Mutations in a nanobody against a Fictibacillus DUF5659 protein

The target is a DUF5659 domain-containing protein from Fictibacillus, possibly a single domain of it: MTASQEYFEEKAKIDLLLNQGYTITKVTENLDGATVVFEAANQRNQEVLLIETADARKYFSSIMVSLQKNLTLAE

The starting nanobody, numbered sequentially along its chain, is: QVQLQESGGGLVQPGGSLRLSCAASGRTSSIISMSWFRQAPGKEREFVATADLLIGKTFYADSVQGRFTVSRDNAKNTVYLQMNSLKPEDTAVYYCAIERLIGFIVTYDYWGQGTQVTVSS

In silico complex, binder last:
Amino acid sequence: MTASQEYFEEKAKIDLLLNQGYTITKVTENLDGATVVFEAANQRNQEVLLIETADARKYFSSIMVSLQKNLTLAE
Amino acid sequence: QVQLQESGGGLVQPGGSLRLSCAASGRTSSIISMSWFRQAPGKEREFVATADLLIGKTFYADSVQGRFTVSRDNAKNTVYLQMNSLKPEDTAVYYCAIERLIGFIVTYDYWGQGTQVTVSS
Repeated sequence: MTASQEYFEEKAKIDLLLNQGYTITKVTENLDGATVVFEAANQRNQEVLLIETADARKYFSSIMVSLQKNLTLAE
Repeated sequence: QVQLQESGGGLVQPGGSLRLSCAASGRTSSIISMSWFRQAPGKEREFVATADLLIGKTFYADSVQGRFTVSRDNAKNTVYLQMNSLKPEDTAVYYCAIERLIGFIVTYDYWGQGTQVTVSS
């Protein structure tokens, strides 16, 4: 499996959870990659992904920054 | 809504070059990637290239690596596909697609009719 295929597979997992209404609430860096916690709006359901590729780590981090900027500008 | 208009297709001999354009209009500020796909007669639509704006990288299908280059004009919200060393196997209708991030939702949208590229001697 090529590096780009691994990125797209991890991106697809992130997109699926975002599109189901989950938000990223916690990111922990560890030896195996980044552990990313997703929580549903009802706060009863939680999903956890281990994201290993550098490109996918950049992907979800950029989404978090973009959404943070948008919330700040709403005032 | 975003509207996409592909252009630049045509008939070219093997070894030739073409440059495709895809202009995005409407609510374009949420675009996070701009990509090219193609579909040859009797085959399924396949990925060609993407400009991933969030990670700042470009990606290519193996069959076009080294021959095609995707680029973007930020000021015009236009993505280009420079196609060099064209082969008969590249004959297809080429489609532009984008991903958008709106709130926490990532949305894929395909627009336009595509642009025909025909490579034959």

All structures and effects on binding described here are computed by a predictive model, and none is measured in a laboratory.

Trial 1. F59A/Y108W is predicted to impair binding severely relative to the starting design, which serves as the reference until a variant surpasses it. The nanobody's F59, in CDR2, rests against the target's helical S4, Y7 and F8, while Y108 in CDR3 only grazes target K11. The variant cannot be placed reliably. Loss of an aromatic ring from an aromatic patch is a plausible cause, though the bulkier tryptophan may contribute.

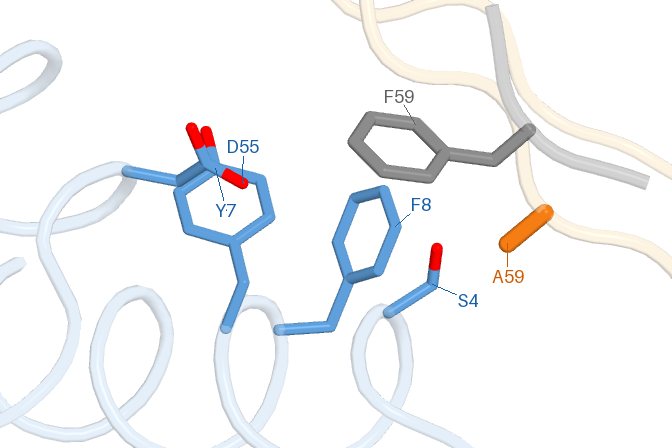
F59A is shown near target S4, Y7, F8 and D55, with the old side chain gray, the new one orange and target residues blue. Here and below, any dashes link polar atoms that lie close in one sampled model; a bond that most other predictions lack is treated as absent in the text.

Trial 2. With L53S/I105R, computed binding goes down. The nanobody's L53 in CDR2 has no consistent contact with the target, and I105 in CDR3 lies against target N19. Both mutations replace a hydrophobic side chain with a polar one, but without a dependable pose neither can be singled out.

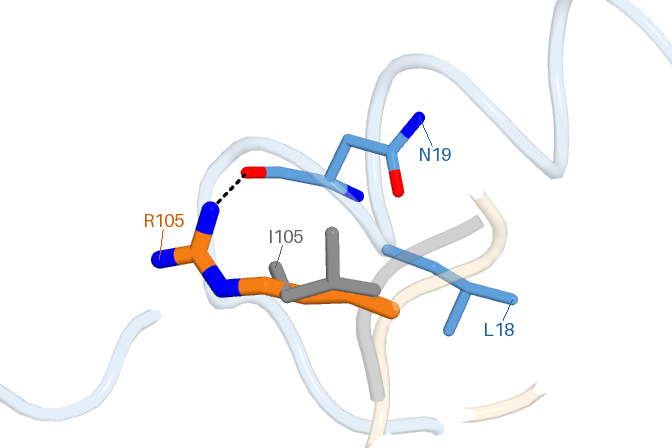
I105R is shown with target L18 and N19.

Trial 3. F104G/I105R/V106I, all in CDR3, raises predicted affinity and becomes the reference. The nanobody's F104 packs against target L67, whereas glycine only brushes L18 and L67. R105 takes over the contact with target N19, so arginine is acceptable here and L53S becomes the likelier liability in trial 2. I106 retains valine's contact with target D15 and its backbone hydrogen bond to N19, and its extra carbon reaches L18. That hydrophobic contact may help, although the three mutations share the credit.

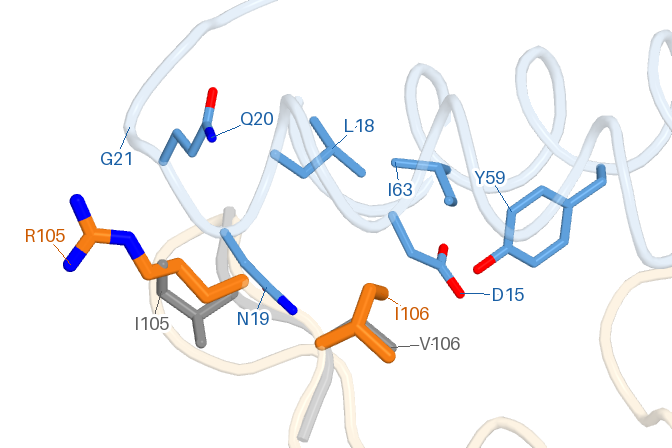
V106I and I105R are shown with target D15, L18, N19, Q20, G21, Y59 and I63.

Trial 4. Predicted affinity is much lower for I55F/K57L. In the reference, CDR2 residue I55 nestles among target Y7, D55, K58 and Y59, with a backbone hydrogen bond to K58, and the nanobody's K57 forms a salt bridge with target D55. The variant has no reliable pose. Phenylalanine may fit the site poorly, and leucine cannot pair with a carboxylate.

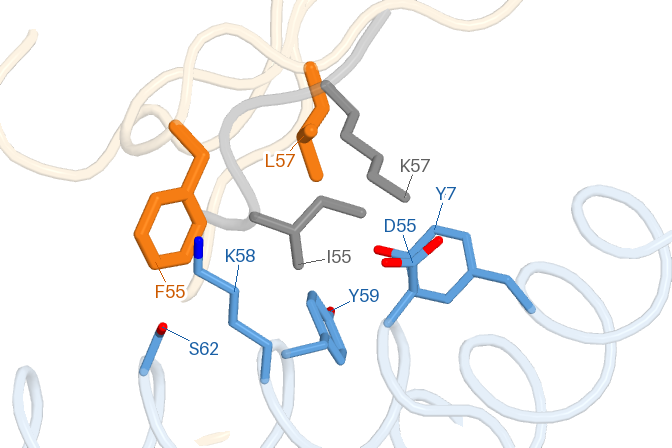
I55F and K57L are shown with target Y7, D55, K58, Y59 and S62, the variant being overlaid on the earlier design's pose.

Trial 5. G56D/Y108N is predicted to improve binding, and both mutations are carried forward. Neither CDR2 position 56 nor CDR3 position 108 touches the target consistently, before or after. The contacts therefore do not explain the gain; an effect on loop shape or overall charge is possible.

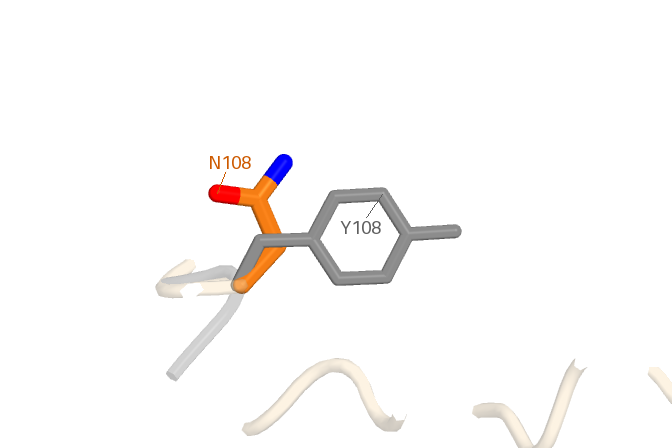
Y108N is shown with no target residue close enough to be drawn.

Trial 6. Computed binding goes up with L54M/T107I, which becomes the reference. Like leucine, the nanobody's M54 lies against target Y59, S62 and I63. It also makes a backbone hydrogen bond to S62, present in the starting design but absent from the preceding reference. Position 107 in CDR3 has no steady contact with either side chain. Flexible, unbranched methionine may settle better against the helix, but its effect is not separated from that of T107I.

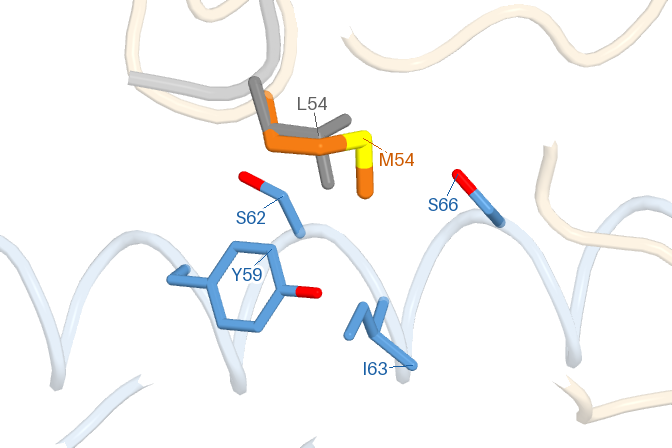
L54M is shown with target Y59, S62, I63 and S66.

Trial 7. M54L/G104N scores below the reference in predicted binding. The nanobody's L54 keeps all of methionine's contacts, including the hydrogen bond to target S62, so that bond does not require methionine. N104 replaces glycine's glancing contacts with hydrogen bonds to the backbone of target L18 and Y22. The contacts give no clear reason for the decline, and added hydrogen bonds evidently do not guarantee a gain.

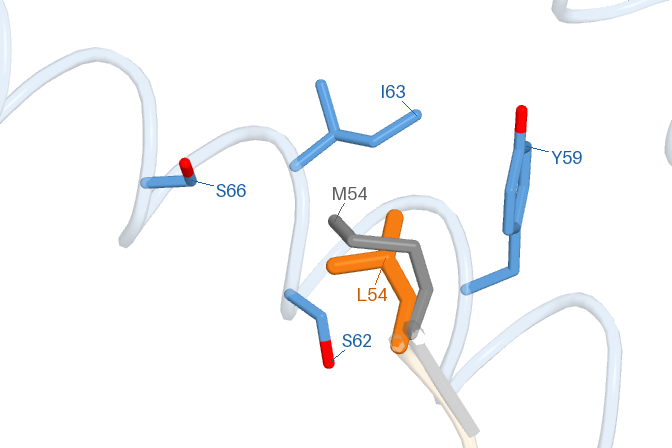
M54L is shown with target Y59, S62, I63 and S66.

Trial 8. For G104L/R105K/I106V, predicted affinity is lower. The nanobody's L104 now packs against target T23 and L67, and K105 meets N19 as arginine does. However, V106 falls short of target L18, and the unmutated L101 in CDR3 loses its contact with L67. The new packing at 104 may come at the expense of more useful contacts nearby.

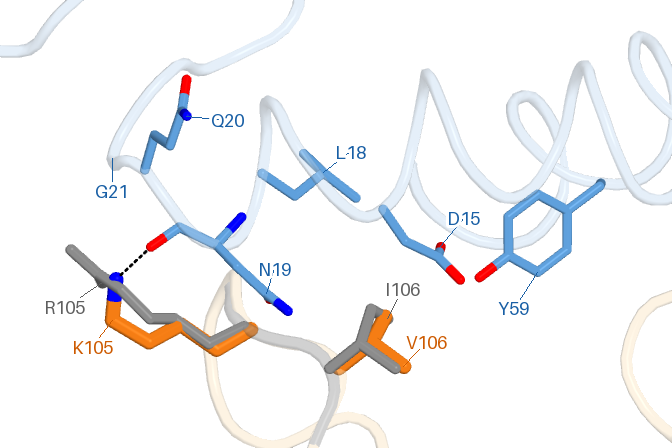
I106V and R105K are shown with target D15, L18, N19, Q20, G21 and Y59.

Trial 9. M54F/F59M/I106L sends computed binding sharply down. The pose shifts, and the nanobody's F54 meets target K58 and S62, giving up Y59, I63 and the hydrogen bond. Its M59 retains only F8 of the target's S4, Y7 and F8 patch. L106 still covers target D15 and L18 but loses its bond to N19, and L101 and R105 part from target L67 and N19, respectively. New packing by the nanobody's I32 on target Y59, and by D52 on Y7 and F8, apparently cannot compensate.

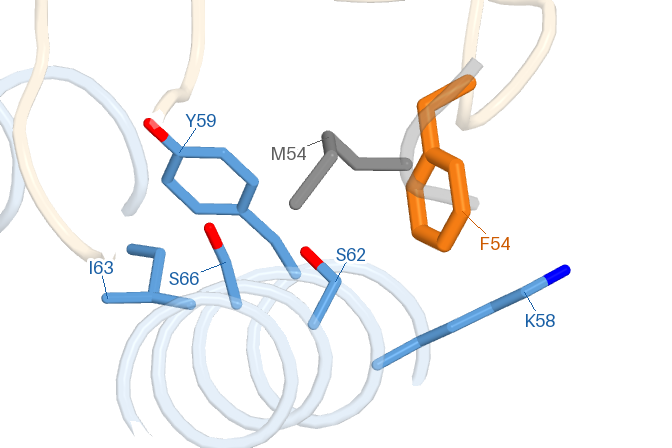
M54F is shown with target K58, Y59, S62, I63 and S66.

Trial 10. E99N/L101Y is predicted to impair binding greatly. In CDR3, E99 forms a salt bridge with target K11, despite lying near the like charge of D15; neutral asparagine hardly reaches K11. The nanobody's Y101 preserves leucine's contacts with target I63 and L67 and adds S66. The lost charge pair is the more evident cost, although tyrosine may also be too bulky.

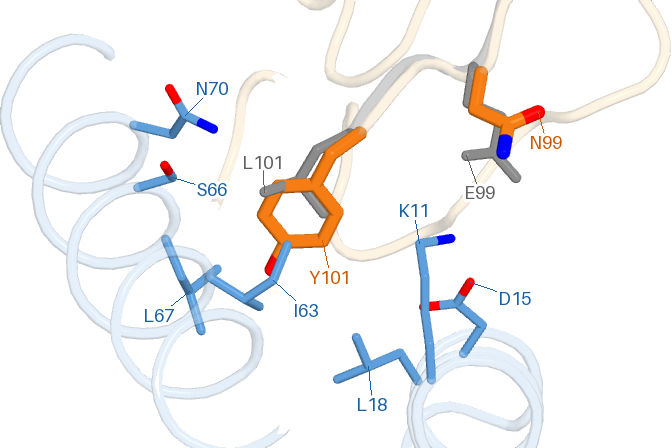
L101Y and E99N are shown with target K11, D15, L18, I63, S66, L67 and N70.

Trial 11. D52S/I106L falls far below the reference in predicted affinity. The carboxylate of CDR2 residue D52 hydrogen-bonds to target Y7, which the shorter serine scarcely touches, and the pose moves. The nanobody's L106 keeps isoleucine's contacts with target D15, L18 and N19. This points toward the lost bond to Y7, though leucine at 106 also accompanies the shift in trial 9.

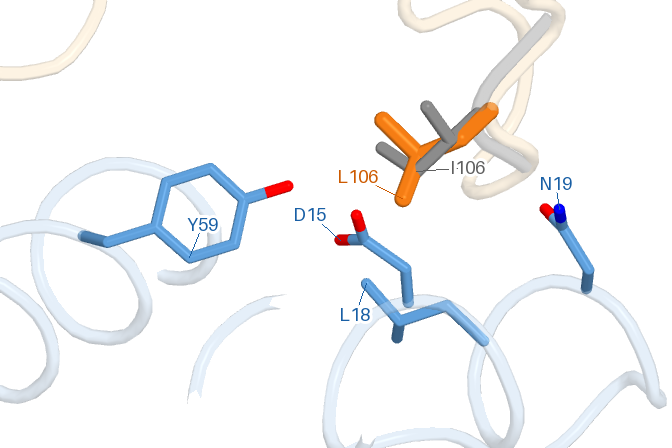
I106L is shown with target D15, L18, N19 and Y59.

Trial 12. Computed binding drops steeply with T50W/E99T. At CDR2 position 50, threonine only skims target F8, whereas tryptophan packs against F8 and K11. The nanobody's T99 has no consistent contact, so the salt bridge to target K11 is gone. Together with trial 10, this suggests that the charge pair matters more than added packing, although both trials also introduce a large ring.

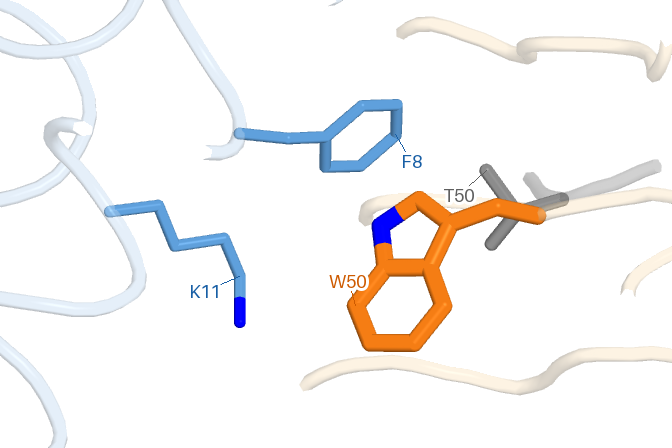
T50W is shown with target F8 and K11.

Trial 13. D52N/M54L/I106V lowers predicted affinity. The nanobody's N52 still hydrogen-bonds to target Y7, and L54 preserves the contacts with Y59, S62 and I63. The only contact lost is between position 106 and target L18, as also happens in trial 8. Removing the charge at 52 or the methionine at 54 could add costs that the contacts do not reveal.

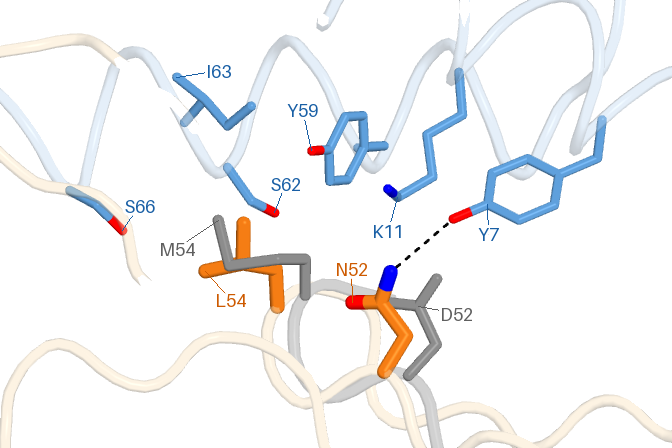
M54L and D52N are shown with target Y7, K11, Y59, S62, I63 and S66.

Trial 14. R105L/I106Y leaves computed binding essentially unchanged, and the reference stays. The nanobody's L105 moves from target N19 to L67, which L101 releases, and Y106 only grazes L18 and N19. Its neighbor I107 takes over the packing on target D15 and the backbone bond to N19, while D52 gains packing on Y7. CDR3 thus seems able to rearrange and meet the same target residues from different positions.

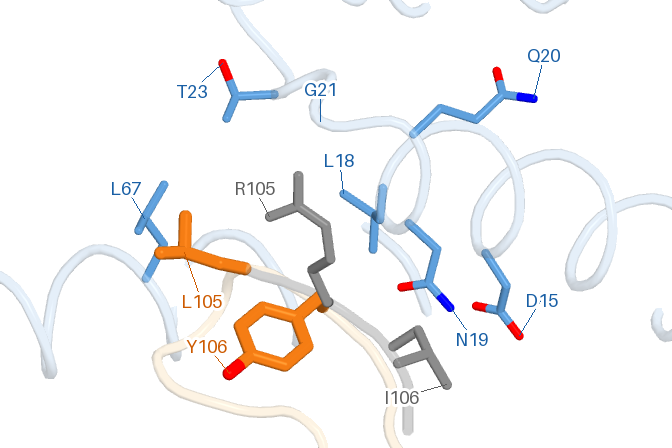
I106Y and R105L are shown with target D15, L18, N19, Q20, G21, T23 and L67.

Trial 15. Predicted affinity is far lower with I55N/G104F/I106Y, and no trustworthy pose emerges. The mutations put a polar amide in the site formed by target Y7, D55, K58 and Y59, and two aromatic rings in CDR3. The starting design accommodates F104 and trial 14 accommodates Y106, so suspicion falls on I55N, though the two rings may be incompatible with each other.

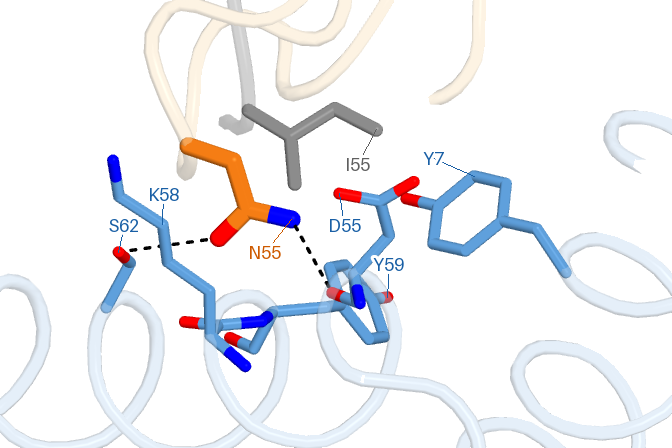
I55N is shown with target Y7, D55, K58, Y59 and S62.

Trial 16. D52Y/I106V is predicted to impair binding markedly. The nanobody's Y52 keeps a hydrogen bond to target Y7 and packs against Y7, K58 and Y59, but the pose shifts. M54 slides from target Y59 and I63 toward V65 and S66, I55 leaves target Y7, and framework residue F47 meets F8. V106 again misses target L18. The large ring probably displaces its CDR2 neighbors from their sites.

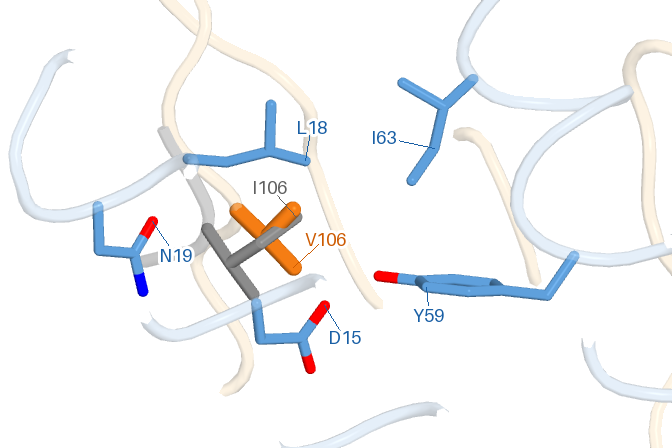
I106V is shown with target D15, L18, N19, Y59 and I63.

Trial 17. With T50Q/D52N, computed binding goes down. The nanobody's Q50 packs against target F8 more fully than threonine does, and N52 maintains the bond to Y7, but I106 loses target L18. Both variants carrying N52 decline, which suggests a preference for the charged aspartate without isolating it.

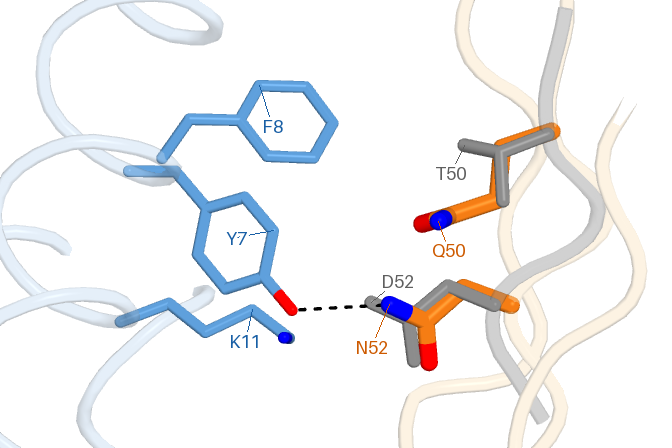
D52N and T50Q are shown with target Y7, F8 and K11.

The best design overall is that of trial 6, carrying L54M/G56D/F104G/I105R/V106I/T107I/Y108N. Its predicted binding is far better than that of the starting nanobody, and its interface is modelled with moderate confidence.

The final sequence is: QVQLQESGGGLVQPGGSLRLSCAASGRTSSIISMSWFRQAPGKEREFVATADLMIDKTFYADSVQGRFTVSRDNAKNTVYLQMNSLKPEDTAVYYCAIERLIGGRIINDYWGQGTQVTVSS

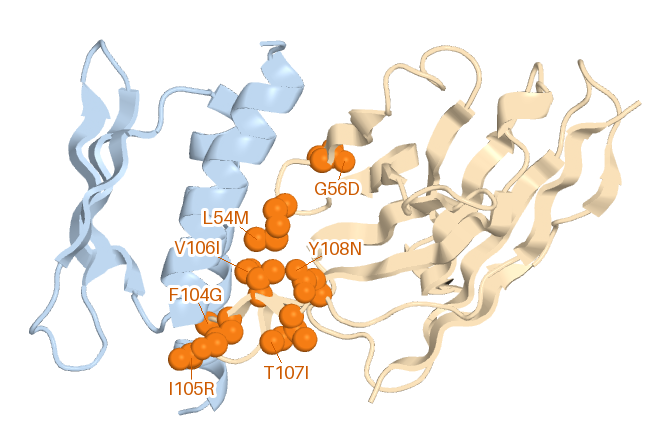
The whole final complex is shown with the target pale blue, the nanobody pale orange and the side chains that differ from the start as orange spheres.

On this largely helical surface, the predictions favor aliphatic packing supported by a few polar anchors, though each preference is inferred from combined mutations. In CDR2, they favor aspartate at 52 for target Y7, methionine at 54 for Y59, S62 and I63, and isoleucine at 55 for Y7, D55, K58 and Y59. A positive charge at nanobody position 57 complements target D55, and an aromatic ring at 59 covers S4, Y7 and F8.

In CDR3, they favor glutamate at 99 for target K11, leucine at 101 for I63 and L67, and isoleucine at 106 to cover D15 and L18 while its backbone bonds to N19. Glycine at 104 and arginine at 105 suit this arrangement, though the stretch from 105 to 107 allows an alternative. The models disfavor removing either salt bridge, placing large rings at nanobody positions 52, 54 or 55, and changing L53 to serine even though it has no steady target contact. Above all, they disfavor gaining new contacts at the price of the existing anchors.